Refining a helical minibinder against a YqcC-like protein

The binder covers a mostly hydrophobic surface of the target, where helices meet loops rich in proline. Aromatic and aliphatic side chains fill its middle, and charged residues sit around them. The target is a bacterial YqcC-like domain-containing protein, and the binder is an 86-residue minibinder.

Target sequence: MSDAVKYLLIQLETELQQRQLWSSVPASDVAMASEMPFCCDTLRLEQWLQFIFLPKIQALLAAQRPLPTNVSILPMAEEAFKTYGQRMTPLLQIIHRLDQTFSGDV

Starting binder sequence: NDDDEDDDDGDSWFRRQYRKARRVARRKLRELRREGKRMSKEERKELIELIKIILLILLMLPGYGEGNPEAELKEFKEELDELANQ

This is the structural model for those sequences.
Amino acid sequence: MSDAVKYLLIQLETELQQRQLWSSVPASDVAMASEMPFCCDTLRLEQWLQFIFLPKIQALLAAQRPLPTNVSILPMAEEAFKTYGQRMTPLLQIIHRLDQTFSGDV
Amino acid sequence: NDDDEDDDDGDSWFRRQYRKARRVARRKLRELRREGKRMSKEERKELIELIKIILLILLMLPGYGEGNPEAELKEFKEELDELANQ
Repeated sequence: MSDAVKYLLIQLETELQQRQLWSSVPASDVAMASEMPFCCDTLRLEQWLQFIFLPKIQALLAAQRPLPTNVSILPMAEEAFKTYGQRMTPLLQIIHRLDQTFSGDV
Repeated sequence: NDDDEDDDDGDSWFRRQYRKARRVARRKLRELRREGKRMSKEERKELIELIKIILLILLMLPGYGEGNPEAELKEFKEELDELANQ
């Protein structure tokens, strides 16, 4: 599981970069200090993936702590990117595999 | 010291995020119910959109809910619909 997740995180970053959804600058300290869950008032889904989700999973991997087993990102990603059409299919497939890997369905 | 931060695994972290999202959803719905008539149209619209996003977060994390999280989410959505229509 750990190696499979590491590989999927690399694919996720690469695909976000290819879709021009990856920021080359950090999120502002104000945005990251939001008191809302997942900084949802200051971050879009792709920013949440880049600045909160990926760093959290990478930190768990680095600390050799158990990964989450019950996350379902795909429905929110489908909603967030629904107007982009077919070009987002590869990103959604990567997210689906992450959801499956976390739940043990791989 | 029995309950440190409990960042010992990803499930604990996401469960805290779910509980926070649920608490904030309840607080924001209560704010809309109590203060909605006194808000400007822009403030009210912003609050409604924020609540919608928080409910999507709850949809992302249903396995971390206690009891019947799907029923609870339905109740939140119904309350939001009621309040949004005044």

On the target, F38, W48, I52 and F53 form the hydrophobic center. P37 and C40 lie to one side, P66, P68 and V71 to another, and P75 and M76 beyond. E35, D41, K56, R65 and E79 supply charge. The binder meets this surface with two helices. Helix 1 places W13 and F14 over the center and K20 near E35, while helix 2 lays down a row that includes I57, M60 and L61. A loop before helix 1 runs past R65 and P66.

Nothing here was measured in a laboratory: the structures are computed, and each effect was called from a structure prediction model's scoring of the interface. Each variant was compared with the incumbent, the best design so far, which at first was the starting design.

The first variant carried E78A, on helix 3, where the binder's glutamate had no steady contact with the target. Scored, the E78A variant was predicted to be inconsequential, and the incumbent stayed. A78 made no steady contact either, so removing this charge probably changed little at the interface.

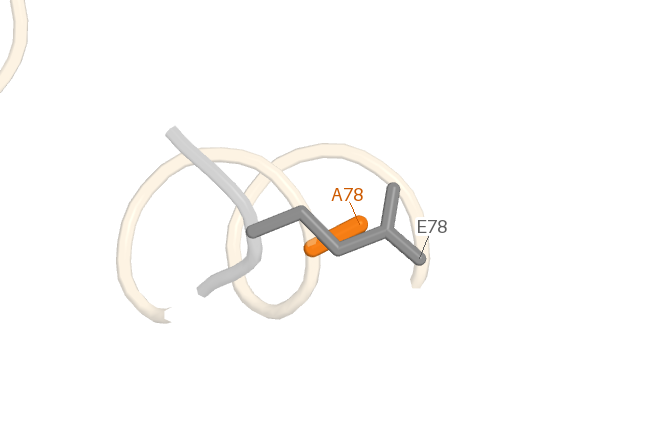
Close-up of E78A, with the old side chain in gray and the new one in orange; no target residue, which would be blue, is close enough to be drawn. Each close-up shows one of several predicted models, with close polar atoms joined by dashes; the text goes by what most predictions agree on, which may be fewer bonds.

The next mutation was D8N, in the binder's leading loop, where D8 only grazed the target's R65. Once D8N was made, the interaction with the target was predicted to be preserved as in the incumbent, which was kept. N8 rested more fully against R65 but gave up a negative charge facing a positive one, and the two effects may have offset each other.

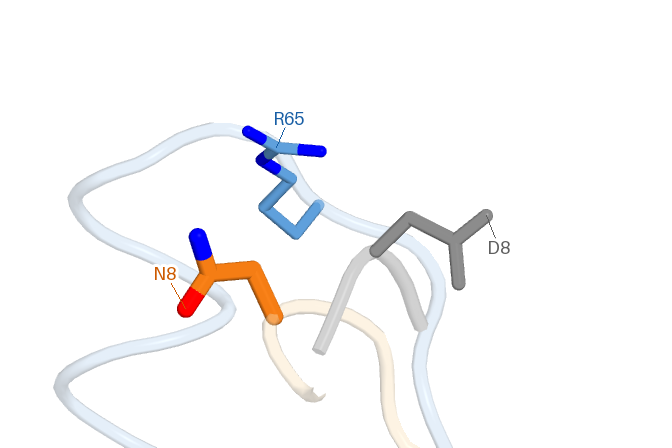
Close-up of D8N beside the target's R65.

F14T changed a helix 1 residue whose ring lay against the target's F38, F53, P68 and V71. With F14T in the sequence, predicted affinity was lower, and the incumbent remained. T14 just reached P68 and V71, although K20 gained contact with M36. Threonine is smaller and more polar, so it probably left hydrophobic surface uncovered.

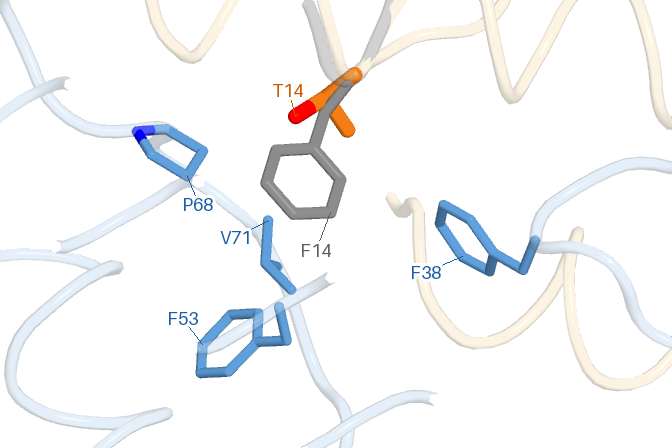
Close-up of F14T with the target's F38, F53, P68 and V71.

Another variant combined K20R, I57A and L61A. K20 hydrogen-bonded to the backbone of the target's E35 and touched P37; on helix 2, I57 met P37, F38, C40 and M76, and L61 met F38. The triple variant was scored as inconsequential by prediction, so the incumbent stayed. A57 kept P37 and F38, A61 hardly reached F38, and R20 lay along E35, M36 and P37. The arginine's contacts may have compensated for the smaller alanines, but the mutations were not separated.

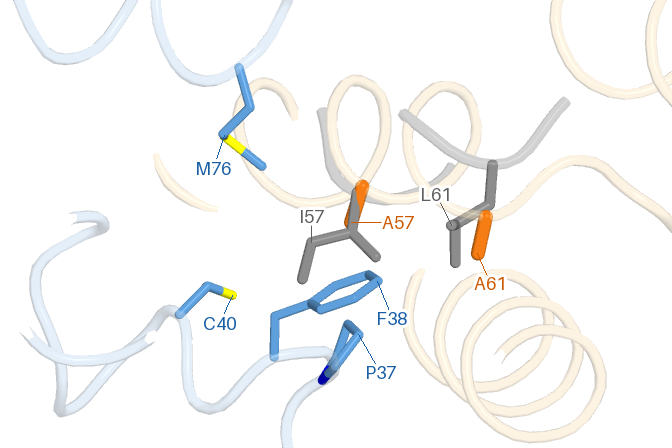
Close-up of I57A and L61A with the target's P37, F38, C40 and M76.

F14Y returned to the ring resting on F38, F53, P68 and V71. Once it was made, the interaction with the target was predicted to be undermined, and the incumbent was kept. Y14 held F38, P68 and V71 but lost F53. Tyrosine's hydroxyl probably brought unwelcome polarity to a hydrophobic patch.

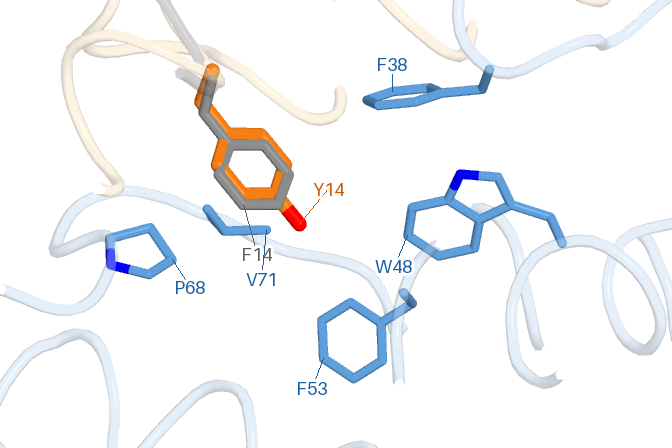
Close-up of F14Y with the target's F38, W48, F53, P68 and V71.

D11G, F14Y and I54Y were then made together. D11 hydrogen-bonded to the target's T69 and its backbone and also touched P68; F14 sat as before, and I54 leaned on P37. With all three in the sequence, predicted affinity was far lower, and the incumbent stayed. The model gave no dependable placement, so new contacts cannot be read. Glycine has no side chain to replace D11's hydrogen bonds, which may have contributed, but the shares are unknown.

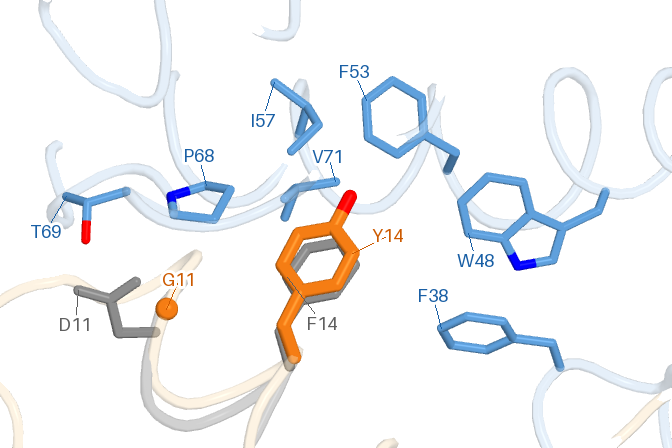
Close-up of F14Y and D11G, the variant laid onto the earlier design's pose, with the target's F38, W48, F53, I57, P68, T69 and V71.

W13Q replaced the helix 1 tryptophan that lay across the target's F38, I52 and K56. The W13Q variant was scored as detrimental by prediction, and the incumbent remained. The placement was again too uncertain for contacts to be read. Glutamine is polar and lacks the broad aromatic surface of tryptophan, a likely reason for the loss.

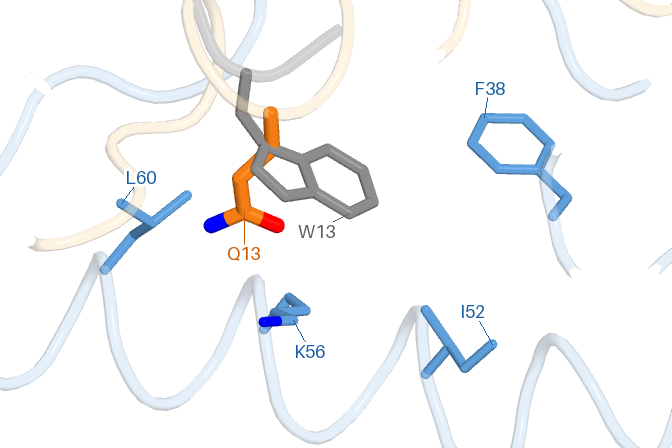
Close-up of W13Q with the target's F38, I52, K56 and L60.

The following variant joined F14M, Q17D and I54V. F14 covered F38, F53, P68 and V71, Q17 touched F38, and I54 touched P37. Once these were made, the interaction with the target was predicted to be strengthened, and this variant became the incumbent. M14 kept P68 and V71, while D17 and V54 kept their predecessors' contacts. W13 moved from F38 and I52 onto F53 and P68. Methionine is hydrophobic without a rigid ring, which may suit this spot, but the gain belongs to the three mutations jointly.

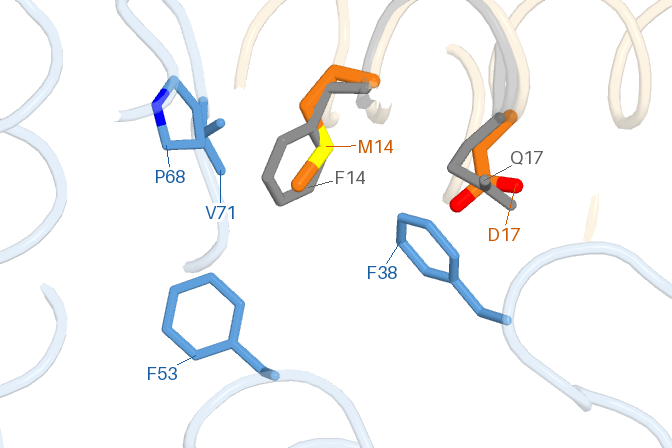
Close-up of F14M and Q17D with the target's F38, F53, P68 and V71.

On that new incumbent came D8N, R26K and Y64H. D8 grazed L60 and R65 on the target, R26 had no steady contact, and Y64, near the end of helix 2, hydrogen-bonded to the backbone of T69 and N70 and rested on N70. With the three in the sequence, predicted affinity was lower, and the incumbent was retained. H64 kept only the bond to T69, N8 still grazed R65, and W13 lost P68. The smaller histidine ring may reach less of the loop, though which mutation mattered is unresolved.

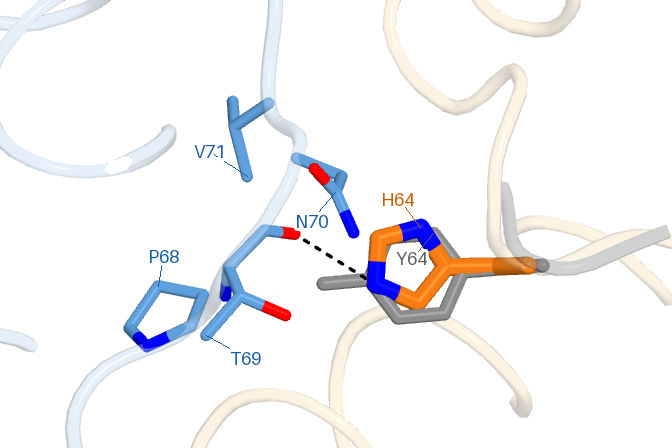
Close-up of Y64H with the target's P68, T69, N70 and V71.

P62K changed a helix 2 proline that just brushed the target's N70. The P62K variant was scored as strongly beneficial by prediction, and it became the incumbent. K62 itself had no steady contact; M14 gained F53, while M60 lost M76. These small shifts do not explain so large an effect.

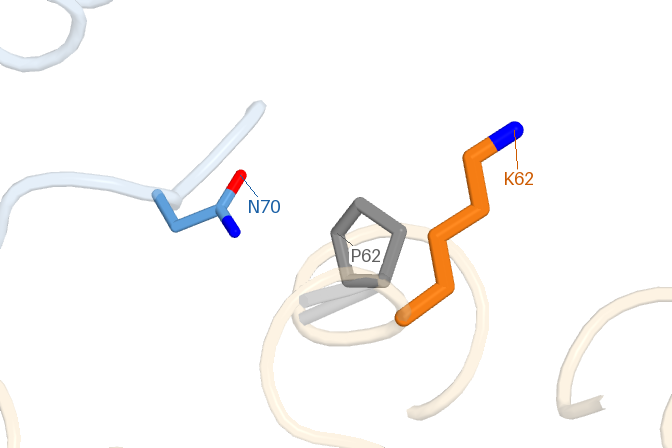
Close-up of P62K beside the target's N70.

D6F, A21R and L56S were tried together on the P62K design. D6 had no steady contact, A21 sat against the target's P37, and L56 covered M76 and E79. Once they were made, the interaction with the target was predicted to be severely undermined, and the incumbent stayed. No trustworthy placement emerged. Arginine is large and charged where a small alanine had met P37, a plausible but unisolated cause.

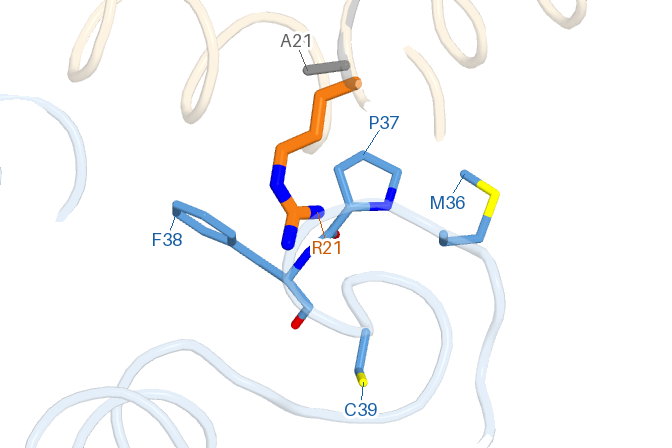
Close-up of A21R, the variant laid onto the earlier design's pose, with the target's M36, P37, F38 and C39.

D8N was next tested alone on this incumbent, where D8 grazed L60 and R65. With D8N in the sequence, predicted affinity was essentially unchanged, and the incumbent was kept. N8 rested on R65, and the backbone of D7 gained a hydrogen bond to the target's K56. As before, added contact may have been balanced by lost charge attraction.

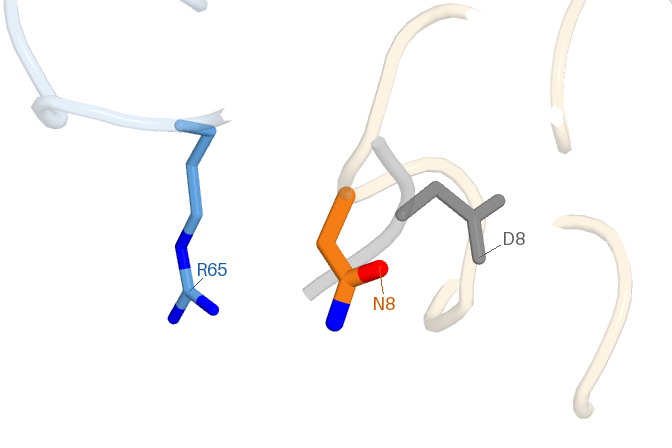
Close-up of D8N beside the target's R65.

Another variant held G10K, I57Q and L59W. G10 shared a backbone-to-backbone hydrogen bond with the target's P66, I57 lay among P37, F38, C40 and M76, and L59 rested on P75. The variant was scored as strongly detrimental by prediction, leaving the incumbent in place. Its pose was too uncertain to list contacts. Polar glutamine in a hydrophobic setting is one possible cause among three.

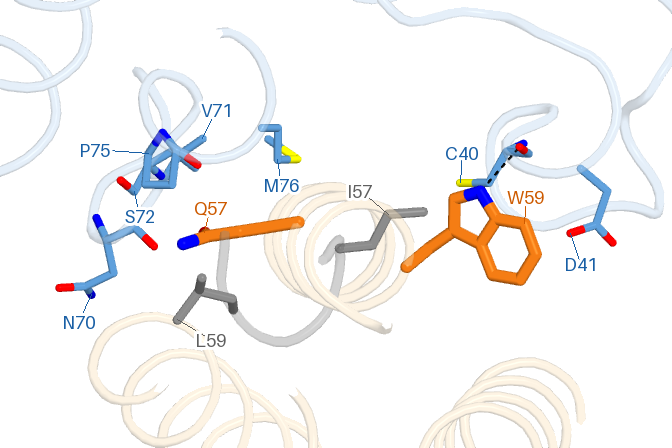
Close-up of I57Q and L59W with the target's C40, D41, N70, V71, S72, P75 and M76.

E42R reversed a charge on helix 2 at a position without steady target contact. Once it was made, the interaction with the target was predicted to be preserved as in the incumbent, which was kept. R42 also had no steady contact, though D8 now settled against R65. Being away from the target probably made the charge unimportant.

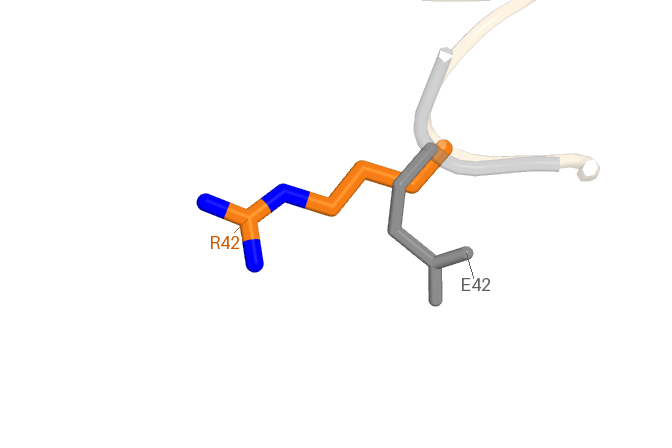
Close-up of E42R, with no target residue close enough to be drawn.

D7Y, G10E and W13V came together. D7 grazed the target's R65, G10 held its backbone bond to P66, and W13 covered F53, K56 and P68. With them in the sequence, predicted affinity was far lower, and the incumbent remained. E10 formed a salt bridge with K56 and touched L60 and P68, but V13 scarcely met K56, and Y7 had no steady contact. D9 lost P66, and M14 lost F53. Valine's smaller surface may have cost more than the salt bridge returned, though the effects were not isolated.

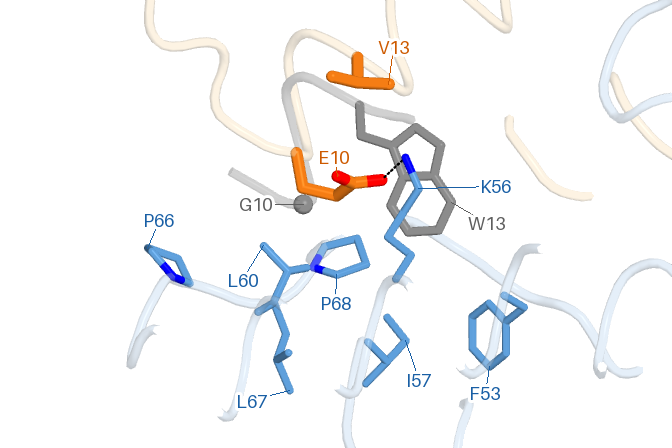
Close-up of G10E and W13V with the target's F53, K56, I57, L60, P66, L67 and P68.

G10A, K20Y and A21V followed. G10 made the same backbone bond to P66, K20 bonded to the backbone of E35 and lay along E35, M36 and P37, and A21 touched P37. The variant was scored as strongly detrimental by prediction, and the incumbent stayed. A10 touched P68 without the backbone bond, Y20 kept its bond to E35 but only P37 otherwise, and V21 kept P37. Losing lysine's positive charge beside E35 may have hurt, but no single mutation can be blamed.

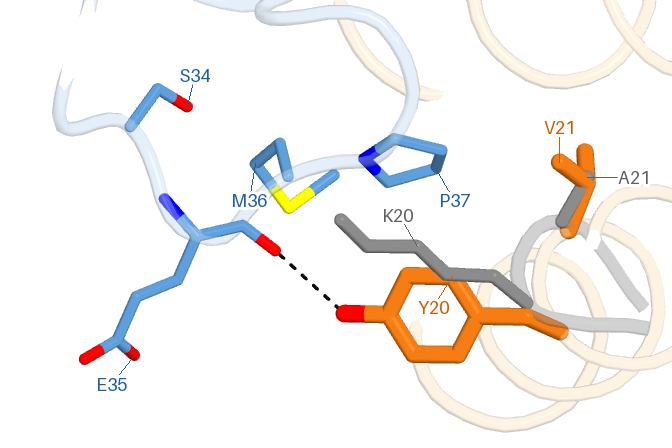
Close-up of K20Y and A21V with the target's S34, E35, M36 and P37.

Y64H was then made alone, replacing the tyrosine that bonded to the backbone of T69 and N70. Once it was made, the interaction with the target was predicted to be preserved as in the incumbent, which was kept. H64 held the bond to T69 but not N70, and W13 lost P68 while M14 lost F53. Histidine's ring can also hydrogen-bond, which may be why the change was tolerated.

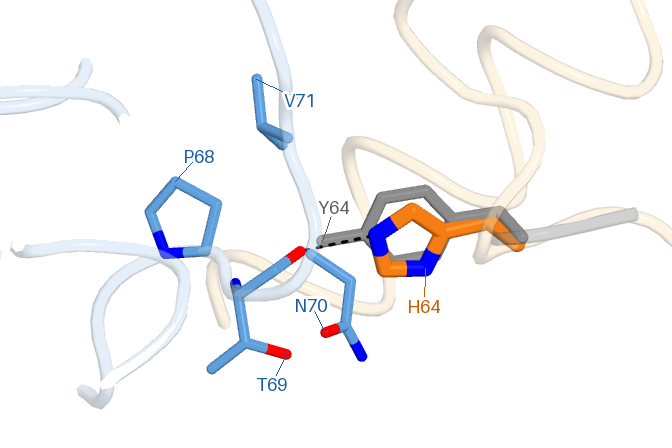
Close-up of Y64H with the target's P68, T69, N70 and V71.

M14F, L50K and L56A were combined next. M14 touched F53 and P68, L50 touched M36 and D41, and L56 covered M76 and E79. With these in the sequence, predicted affinity was lower, and the incumbent remained. F14 spread over F38, W48, P68 and V71, but K50 only skimmed M36 and D41, and A56 only skimmed M76. Less hydrophobic cover from helix 2 may have outweighed the ring's contacts, though the three were not separated.

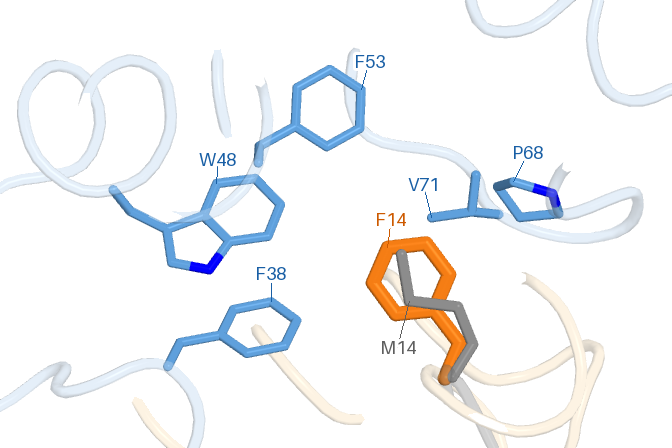
Close-up of M14F with the target's F38, W48, F53, P68 and V71.

The last variant held V24A, K41P and Y64H. V24 rested on the target's M36 and P37, K41 had no steady contact, and Y64 made its usual bonds to T69 and N70. It was scored as inconsequential by prediction, so the incumbent stood. A24 kept both contacts, P41 made none, and H64 kept T69. K20 lost its bond to E35, and M14 lost F53, while M60 regained M76. Alanine, though smaller, is still hydrophobic, which may be why it served at position 24.

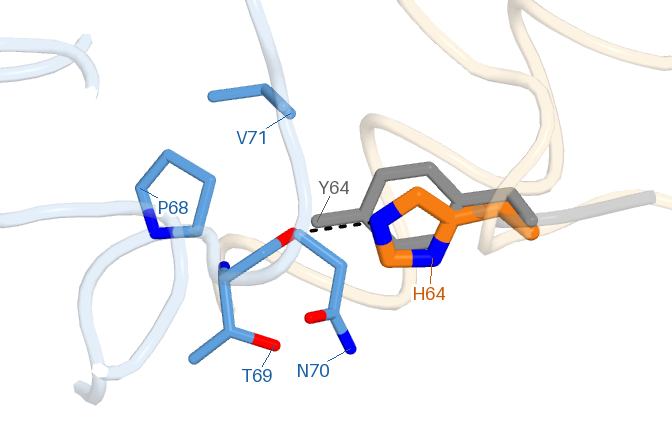
Close-up of Y64H with the target's P68, T69, N70 and V71.

The best design overall was therefore the P62K variant, which differs from the start by F14M, Q17D, I54V and P62K and is predicted to bind far better than it.

Final binder sequence: NDDDEDDDDGDSWMRRDYRKARRVARRKLRELRREGKRMSKEERKELIELIKIVLLILLMLKGYGEGNPEAELKEFKEELDELANQ

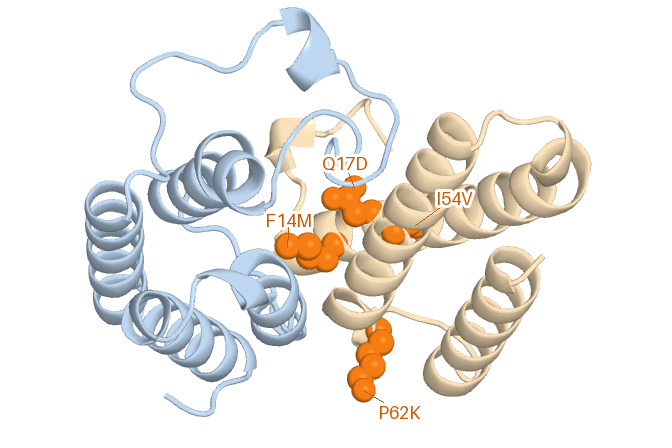
The whole final complex, with the target in pale blue, the binder in pale orange, and the side chains that differ from the start as orange spheres.

For this target, the predictions favor a broad aromatic side chain at binder position 13, over F53, K56 and P68. Glutamine there was worse on its own, and valine was part of a much worse combination. Position 14 wants a hydrophobic side chain: threonine and tyrosine each lowered the prediction alone. Methionine looks preferable to phenylalanine, but both comparisons included other mutations. Lysine at 62 is clearly favored over proline, for reasons the contacts do not show.

Other lessons are more tentative. Helix 2 should keep a hydrophobic face toward P37, F38, C40 and M76; alanines at 57 and 61 were tolerated alongside K20R, whereas glutamine at 57 appeared in a much worse combination. A positive side chain at 20 suits the neighborhood of E35, and a small one at 21 seems prudent beside P37. Glycine at 10 is worth keeping, since every variant that replaced it fell far behind, always with other mutations present. Position 64 accepts tyrosine or histidine, position 8 aspartate or asparagine, and positions 42 and 78 tolerated loss of their negative charge. What to avoid, above all, is polarity or lost bulk over the hydrophobic center.